# Tuning a nanobody against a Thermococci restriction endonuclease

The target is a restriction endonuclease from Thermococci: MASRSTMVYKALDLGPSLYKPFFDYMHRELKSAENRMLFSRVIEKLFPQQFKMSDVDSVLFKIERNKFGNVIDEKPIAFFELKRKSWRVAERAWANGEIEVNGKQFMRLRRLAKMFNVPYYYFMQVGNYFVVFNVLSVDPSFEVRHENDARDLYAVIPKEEVIVARSVEDLRTDLRILLEKGGL

The starting nanobody, numbered sequentially like the target, is: DVQLVESGGGLVQPGGSLRLSCAASGRTFDRYIMGWFRQAPGKEREFVVAIGLLGKTYDAVSLEGRFTISRDNAKNTVYLQINSLRPEDTAVYYCASLFVLNKLNISDPSEYDYWGQGTLVTVSS

Here is the predicted structure of the unmutated complex.
Amino acid sequence: MASRSTMVYKALDLGPSLYKPFFDYMHRELKSAENRMLFSRVIEKLFPQQFKMSDVDSVLFKIERNKFGNVIDEKPIAFFELKRKSWRVAERAWANGEIEVNGKQFMRLRRLAKMFNVPYYYFMQVGNYFVVFNVLSVDPSFEVRHENDARDLYAVIPKEEVIVARSVEDLRTDLRILLEKGGL
Amino acid sequence: DVQLVESGGGLVQPGGSLRLSCAASGRTFDRYIMGWFRQAPGKEREFVVAIGLLGKTYDAVSLEGRFTISRDNAKNTVYLQINSLRPEDTAVYYCASLFVLNKLNISDPSEYDYWGQGTLVTVSS
Repeated sequence: MASRSTMVYKALDLGPSLYKPFFDYMHRELKSAENRMLFSRVIEKLFPQQFKMSDVDSVLFKIERNKFGNVIDEKPIAFFELKRKSWRVAERAWANGEIEVNGKQFMRLRRLAKMFNVPYYYFMQVGNYFVVFNVLSVDPSFEVRHENDARDLYAVIPKEEVIVARSVEDLRTDLRILLEKGGL
Repeated sequence: DVQLVESGGGLVQPGGSLRLSCAASGRTFDRYIMGWFRQAPGKEREFVVAIGLLGKTYDAVSLEGRFTISRDNAKNTVYLQINSLRPEDTAVYYCASLFVLNKLNISDPSEYDYWGQGTLVTVSS
């Protein structure tokens, strides 16, 4: 956790020419979830209907150092969730001025953010756009849809409450603002 | 880095109208909720109205709709139209900006990132 947070921190420190490697790093984190998914299935099978395993894609830590440069404290200051949706999936909600995300996951992310009293930033690539919101800053409506044997819950968020970055350069600017004001 | 500069304050008579402007510097104006606060002499800063990224407005209920906010993202400017002015509206009016991802309570001045210097509105009795 701390070494991956340090990598992300350094990538952001090194300016615009390095933010593509930052997003490639984040993508790699999503692919490595397969190992965690196997462990999660074991836990959920041993204790059916009692527990749910969930991951945090990334955590940003603020580092404190003493006068000799040694790290004396690290505290979490933000969580991140990374998603990608095809434009075809997102198009209808987008036309209605809305963003849709998985409702059950949204509620878990918000609960974690409240427990730690830190923001939980949701980054979603939608076609060529990037959508960014803080789960604590939005007021979604929830919709239940019946697509299979179980109910699917969706959180519907007005675009009023999210940032829409139209390019990687716009996203870099938005991330800079977000991180320069870190330590909420 | 954002700088906010209010203008349009002055002396008006009761029942009159006034339009305040807030010019914002910076490339990211369209990422910020924009709000107006006011501070009468001897009182604490009070929320007046705010406007979201796409034009949703948030009004203080006690002001009875006499205050209308609008924004022009092309000009990086926010406007406050004050109608039916009353002596109790006398205050320094402040423009403030809040990064949308930081919003928890839009009426809480401690959440706002940047503040203008204020513009004085005086309503003669």

All structures here are predictions, and every verdict on binding is computed from them rather than measured.

1. The first mutant is K103→A, in the nanobody's CDR3. The lysine hydrogen-bonds with S137 in a target loop, using both its backbone and its side chain. The predicted effect on binding, judged against the starting design, is a reduction. Alanine only grazes S137, and the nearby nanobody residue L101 loses its own backbone bond to that serine. The lysine probably helps hold this stretch of CDR3 in place, and the start remains the working design.

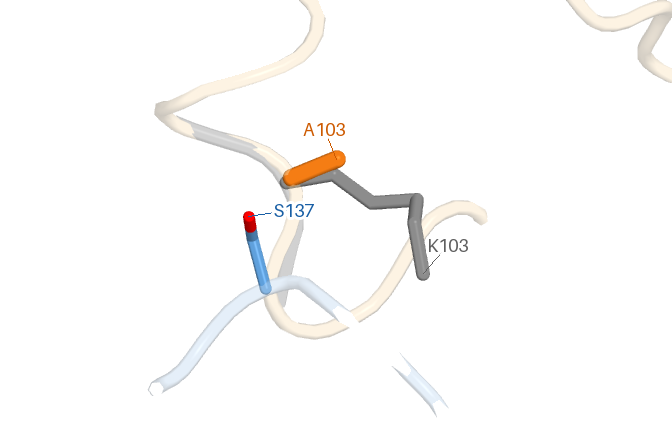
K103→A beside target S137, with the old side chain in gray, the new one in orange and target residues in blue. Each close-up shows one of several predicted models, with close polar atoms joined by dashes; the text goes by what most predictions agree on, which may be fewer bonds.

2. G52→N adds a side chain in CDR2, where the glycine just brushes target E160. What this does in the model is reduce binding. The asparagine rests against E160, but the nanobody's L53, L54 and K56 all lose their backbone hydrogen bonds to it. The extra atoms likely disturb a loop shaped to cradle that glutamate, so glycine stays.

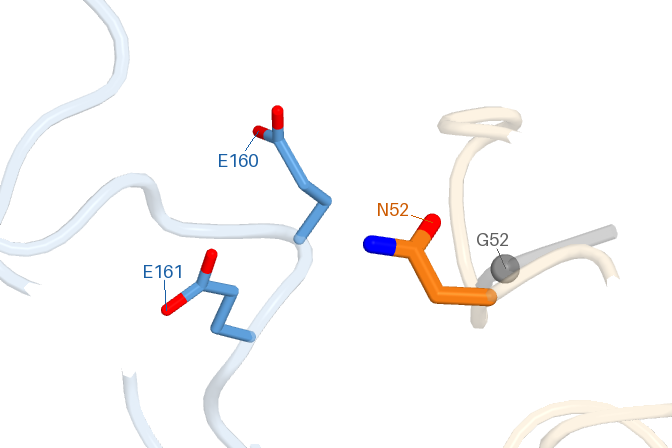
G52→N with target E160 and E161.

3. R31→P/G52→P/L101→W changes all three CDRs. In CDR1, R31 lies against target I163, forms a salt bridge with D174 and hydrogen-bonds to the backbone of V164. G52 skims E160, while L101 nestles among Y121, V132, F133 and I163 and makes backbone bonds to N134 and S137. With these substitutions, the complex is expected to form far less readily. No reliable placement emerges, so there are no new contacts to read. Prolines restrict the backbone and tryptophan may crowd the leucine's site, but the blame can't be divided. None is kept.

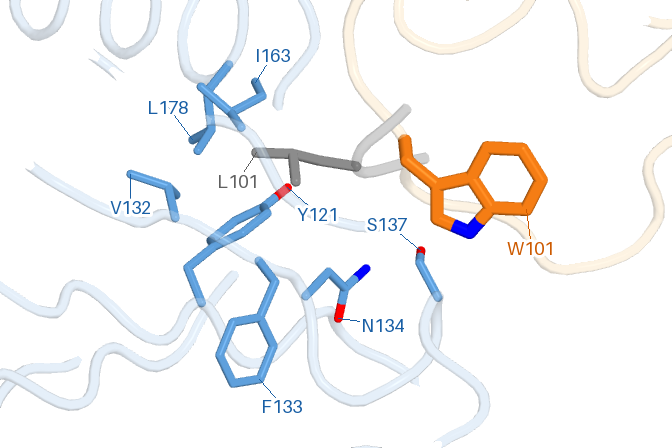
L101→W laid onto the earlier design's pose, among target Y121, V132, F133, N134, S137, I163 and L178.

4. F99→N/L101→R/D113→N stays within CDR3. F99 lies on target I163, I177 and L178, L101 fills its largely hydrophobic site, and D113 touches K181. Set against the working design, this mutant's predicted binding is far inferior, and it is dropped. Again the model cannot settle on a pose. Putting polar and charged groups where greasy side chains met a greasy surface is a plausible cause, though no substitution is isolated.

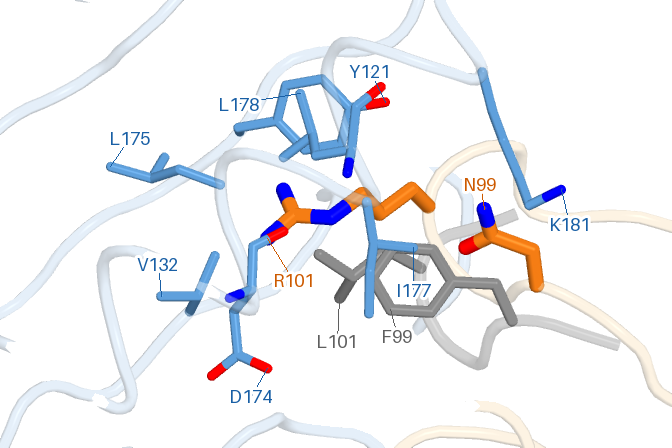
L101→R and F99→N laid onto the earlier design's pose, with target Y121, V132, D174, L175, I177, L178 and K181.

5. F99→W enlarges the aromatic ring that sits on target I163, I177 and L178. According to the structural model, it increases binding. Tryptophan keeps those contacts and also reaches Y121 and K181. The broader ring appears to cover more of the hydrophobic surface where the target's helix meets its strands. This mutant becomes the working design.

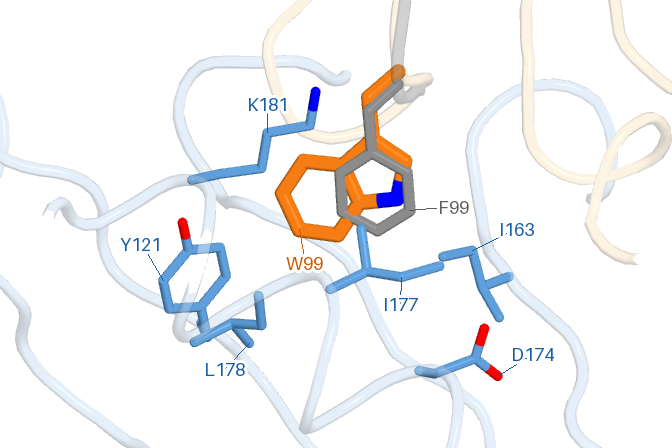
F99→W with target Y121, I163, D174, I177, L178 and K181.

6. L53→N alters a CDR2 residue whose contact is a backbone hydrogen bond to target E160. The computed effect on binding is a large reduction. Asparagine loses that bond and sits only loosely near E160, V162 and I163. The nanobody's L54 lets go of K159 and loses its bond to E160, while R31 trades the backbone of V164 for that of D170. A side chain can matter even when the backbone makes the contact, presumably by setting the loop's position. Leucine stays.

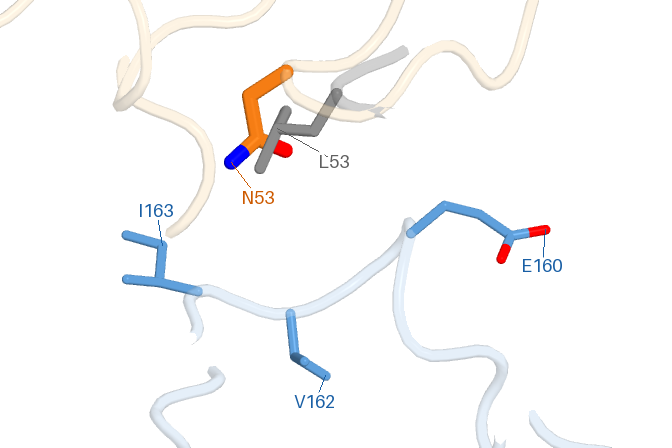
L53→N with target E160, V162 and I163.

7. R31→I replaces the CDR1 arginine that touches target I163, bonds to the backbone of V164 and pairs with D174. What this does, by prediction, is sharply reduce binding. Isoleucine still meets I163 but can make neither polar interaction. That suggests the arginine's charged tip matters and hydrophobic contact alone is not enough, so R31 is retained.

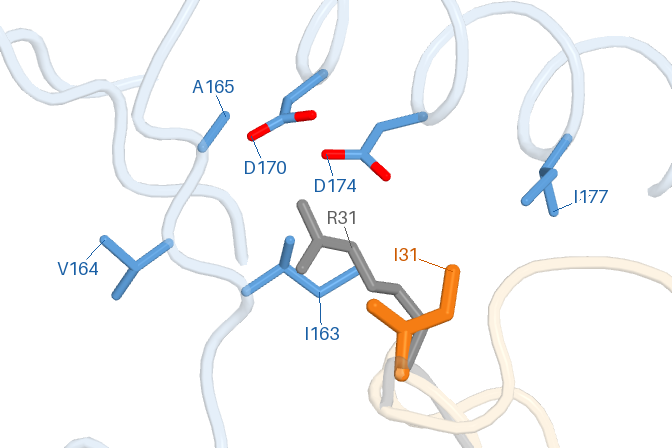
R31→I with target I163, V164, A165, D170, D174 and I177.

8. T28→A/L104→R trims a CDR1 threonine that contacts target I177 and swaps a CDR3 leucine that leans on L136. With this pair, the complex is predicted to form more readily. Alanine has only a faint contact with I177, and arginine still leans on L136, probably through the nonpolar part of its side chain. These contacts don't explain the gain, and neither substitution can be credited alone. Both enter the working design.

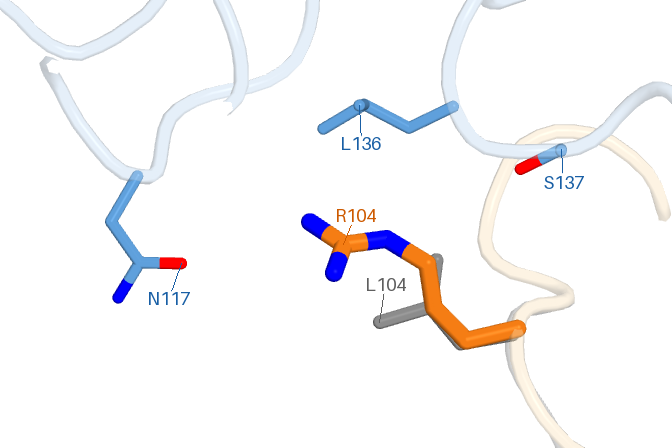
L104→R with target N117, L136 and S137.

9. R31→S/L54→K changes the arginine that touches target I163 and pairs with D174, along with the CDR2 leucine that lies against K159 and E160. Beside the working design, this mutant's modelled binding is far inferior. Serine keeps I163 and hydrogen-bonds to D174, but the salt bridge is gone. Lysine holds E160 and loses K159. Elsewhere, the nanobody's Y32 gains I177, and its R27 meets T173 while coming close to the like-charged R176. The result fits a need for arginine at 31, though the lysine may contribute. Both substitutions are discarded.

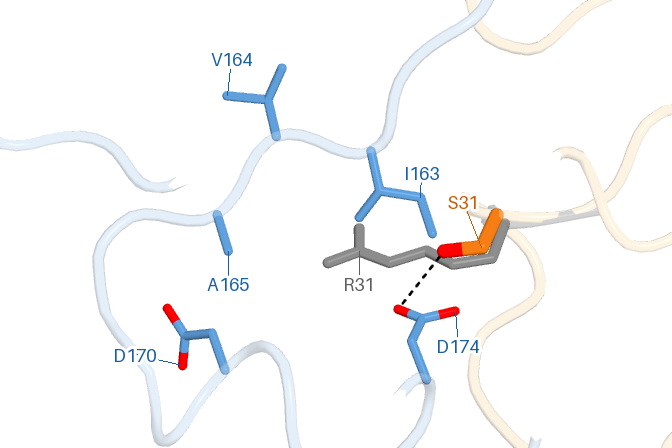
R31→S with target I163, V164, A165, D170 and D174.

10. K56→N/W99→M/Y114→E spans CDR2 and CDR3. K56 lies against target E160 and bonds to it through the backbone, W99 covers Y121, I163, I177, L178 and K181, and Y114 now only brushes K181. According to the model, the combination greatly decreases binding. Asparagine loses the backbone bond, and methionine keeps only I163 and I177. The new glutamate forms a salt bridge with K181, but the nanobody's D113 loses its own, so the bridge merely changes hands. Reduced coverage at 99 and a looser hold on E160 could both be responsible. The working design stands.

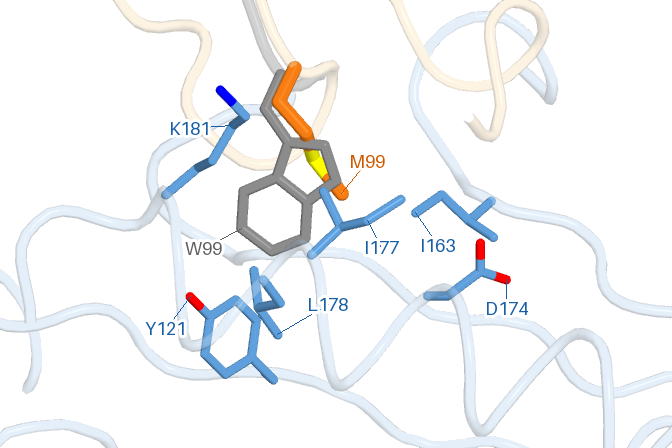
W99→M with target Y121, I163, D174, I177, L178 and K181.

11. In R27→T/Y32→T/R104→I, the outgoing R27 forms a salt bridge with target E180, Y32 lightly touches I177 and K181, and R104 rests on L136. The predicted effect on binding is a large reduction. Neither threonine keeps a steady contact, isoleucine still meets L136, and the nanobody's W99 slips off Y121. The shorter CDR1 side chains probably fail to reach the target helix, although a cost at 104 can't be excluded. None is carried forward.

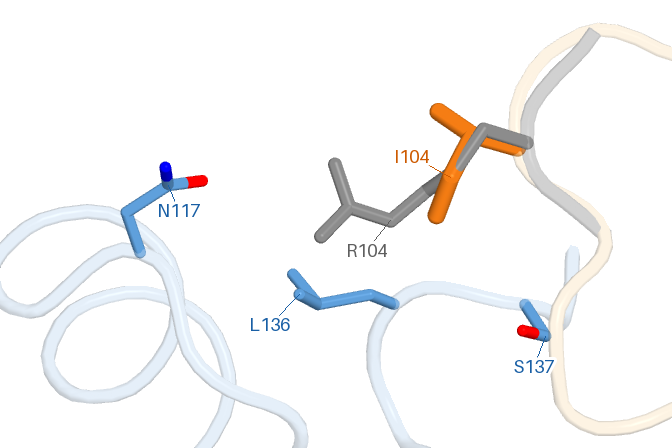
R104→I with target N117, L136 and S137.

12. G52→H/L53→I changes the CDR2 glycine that skims target E160 and the leucine whose backbone bonds to it. What the pair does in the calculation is reduce binding steeply. Histidine bonds to the backbone of E160 and touches E161, and the nanobody's K56 gains a salt bridge with E161. Yet positions 53, 54 and 56 all lose their backbone bonds to E160. The new contacts seem a poor exchange for the original arrangement, and the pair is set aside.

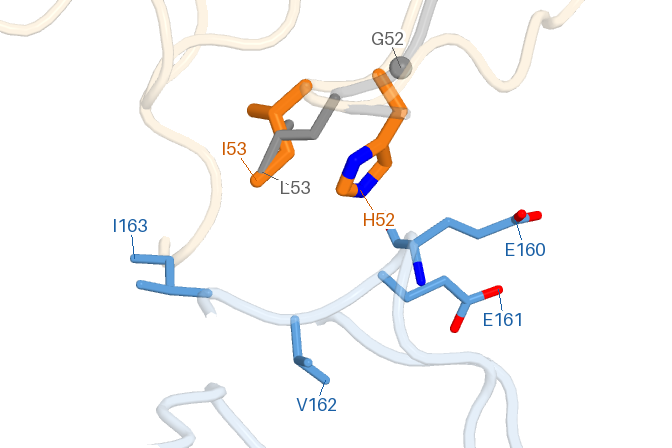
L53→I and G52→H with target E160, E161, V162 and I163.

13. V100→I/I106→V/Y114→N is confined to CDR3. V100 contacts target E161 and I163, I106 has no lasting target contact, and Y114 is marginally in touch with K181. With these substitutions, the complex is expected to form more readily. I100 keeps the valine's partners, neither V106 nor N114 engages the target steadily, and W99 loses I163. The larger isoleucine may fill its space more snugly, but the contacts offer no clear explanation or way to assign credit. All three join the working design.

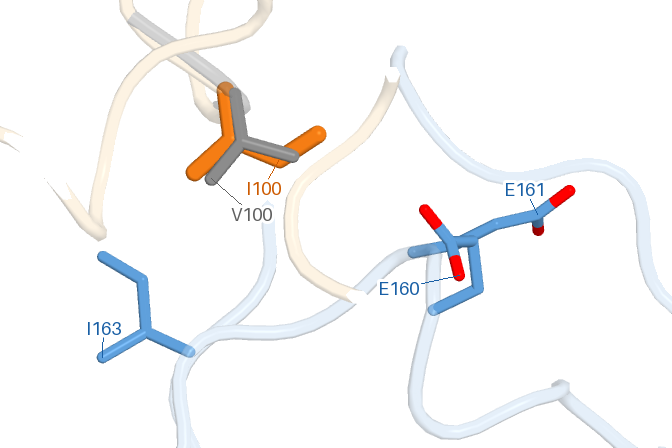
V100→I with target E160, E161 and I163.

14. G52→K puts a positive charge in place of the CDR2 glycine at the edge of target E160. Compared with the working design, its predicted binding is inferior. Lysine lies against E160 and forms a salt bridge with E161. The nanobody's G55 gains a backbone bond to E160 and its K103 pairs with D139, but L53 loses its bond to E160. As with asparagine and histidine, a side chain here seems to upset the loop's fit, even with a complementary charge. Glycine stays.

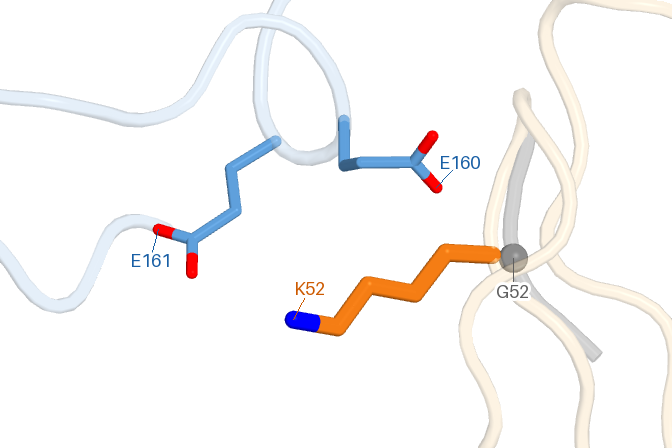
G52→K with target E160 and E161.

15. A28→P/I100→L/L101→E changes the alanine that grazes target I177, the isoleucine on E161 and I163, and the leucine among Y121, V132, F133 and I163. According to the structural model, this greatly decreases binding, and no trustworthy pose is found. Burying a glutamate in the leucine's hydrophobic site is a likely cause, though the other substitutions could share the blame. The mutant is dropped.

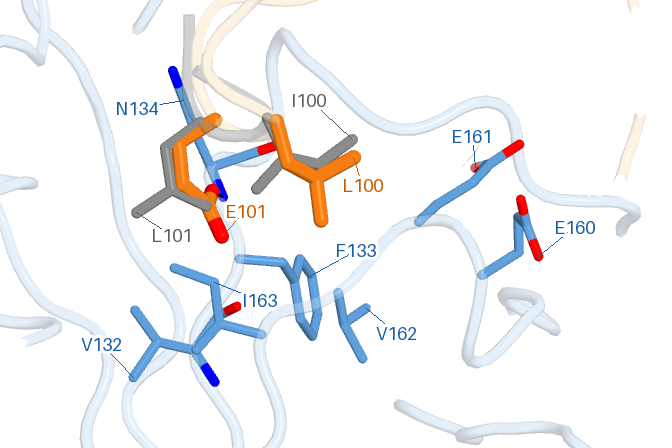
L101→E and I100→L laid onto the earlier design's pose, with target V132, F133, N134, E160, E161, V162 and I163.

The best design overall is mutant 13, which carries T28→A/F99→W/V100→I/L104→R/I106→V/Y114→N. It is predicted to bind far better than the start, with a confidently modelled interface. Its sequence is: DVQLVESGGGLVQPGGSLRLSCAASGRAFDRYIMGWFRQAPGKEREFVVAIGLLGKTYDAVSLEGRFTISRDNAKNTVYLQINSLRPEDTAVYYCASLWILNKRNVSDPSEYDNWGQGTLVTVSS

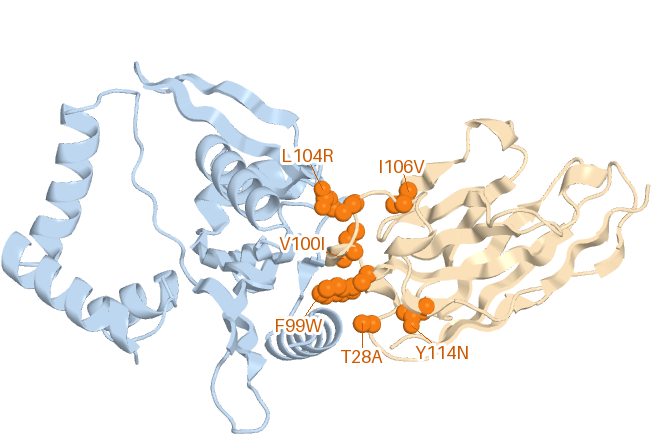
The whole final complex, with the target in pale blue, the nanobody in pale orange and side chains that differ from the start as orange spheres.

So what does this target want from a binder? The predictions favor a hydrophobic core in CDR3: a broad aromatic at 99 against target I177, L178 and K181, an aliphatic residue such as isoleucine at 100 against E161 and I163, and leucine at 101 among Y121, V132, F133 and I163. Every mutant that replaced L101 lost its pose, though always alongside other substitutions.

Around that core, they favor long, basic nanobody side chains: R31 for target D174, K103 for S137 and, on less direct evidence, R27 for E180 and R104 beside L136. The nanobody's D113 supplies the opposite charge for target K181. In CDR2, they favor keeping G52, L53, L54 and K56, so that the loop's backbone can hold target E160.

The things to avoid, on these predictions, are a side chain at 52, shorter or uncharged residues at 31 and 103, polar or charged groups in the hydrophobic core, and new salt bridges that come at the expense of existing backbone hydrogen bonds.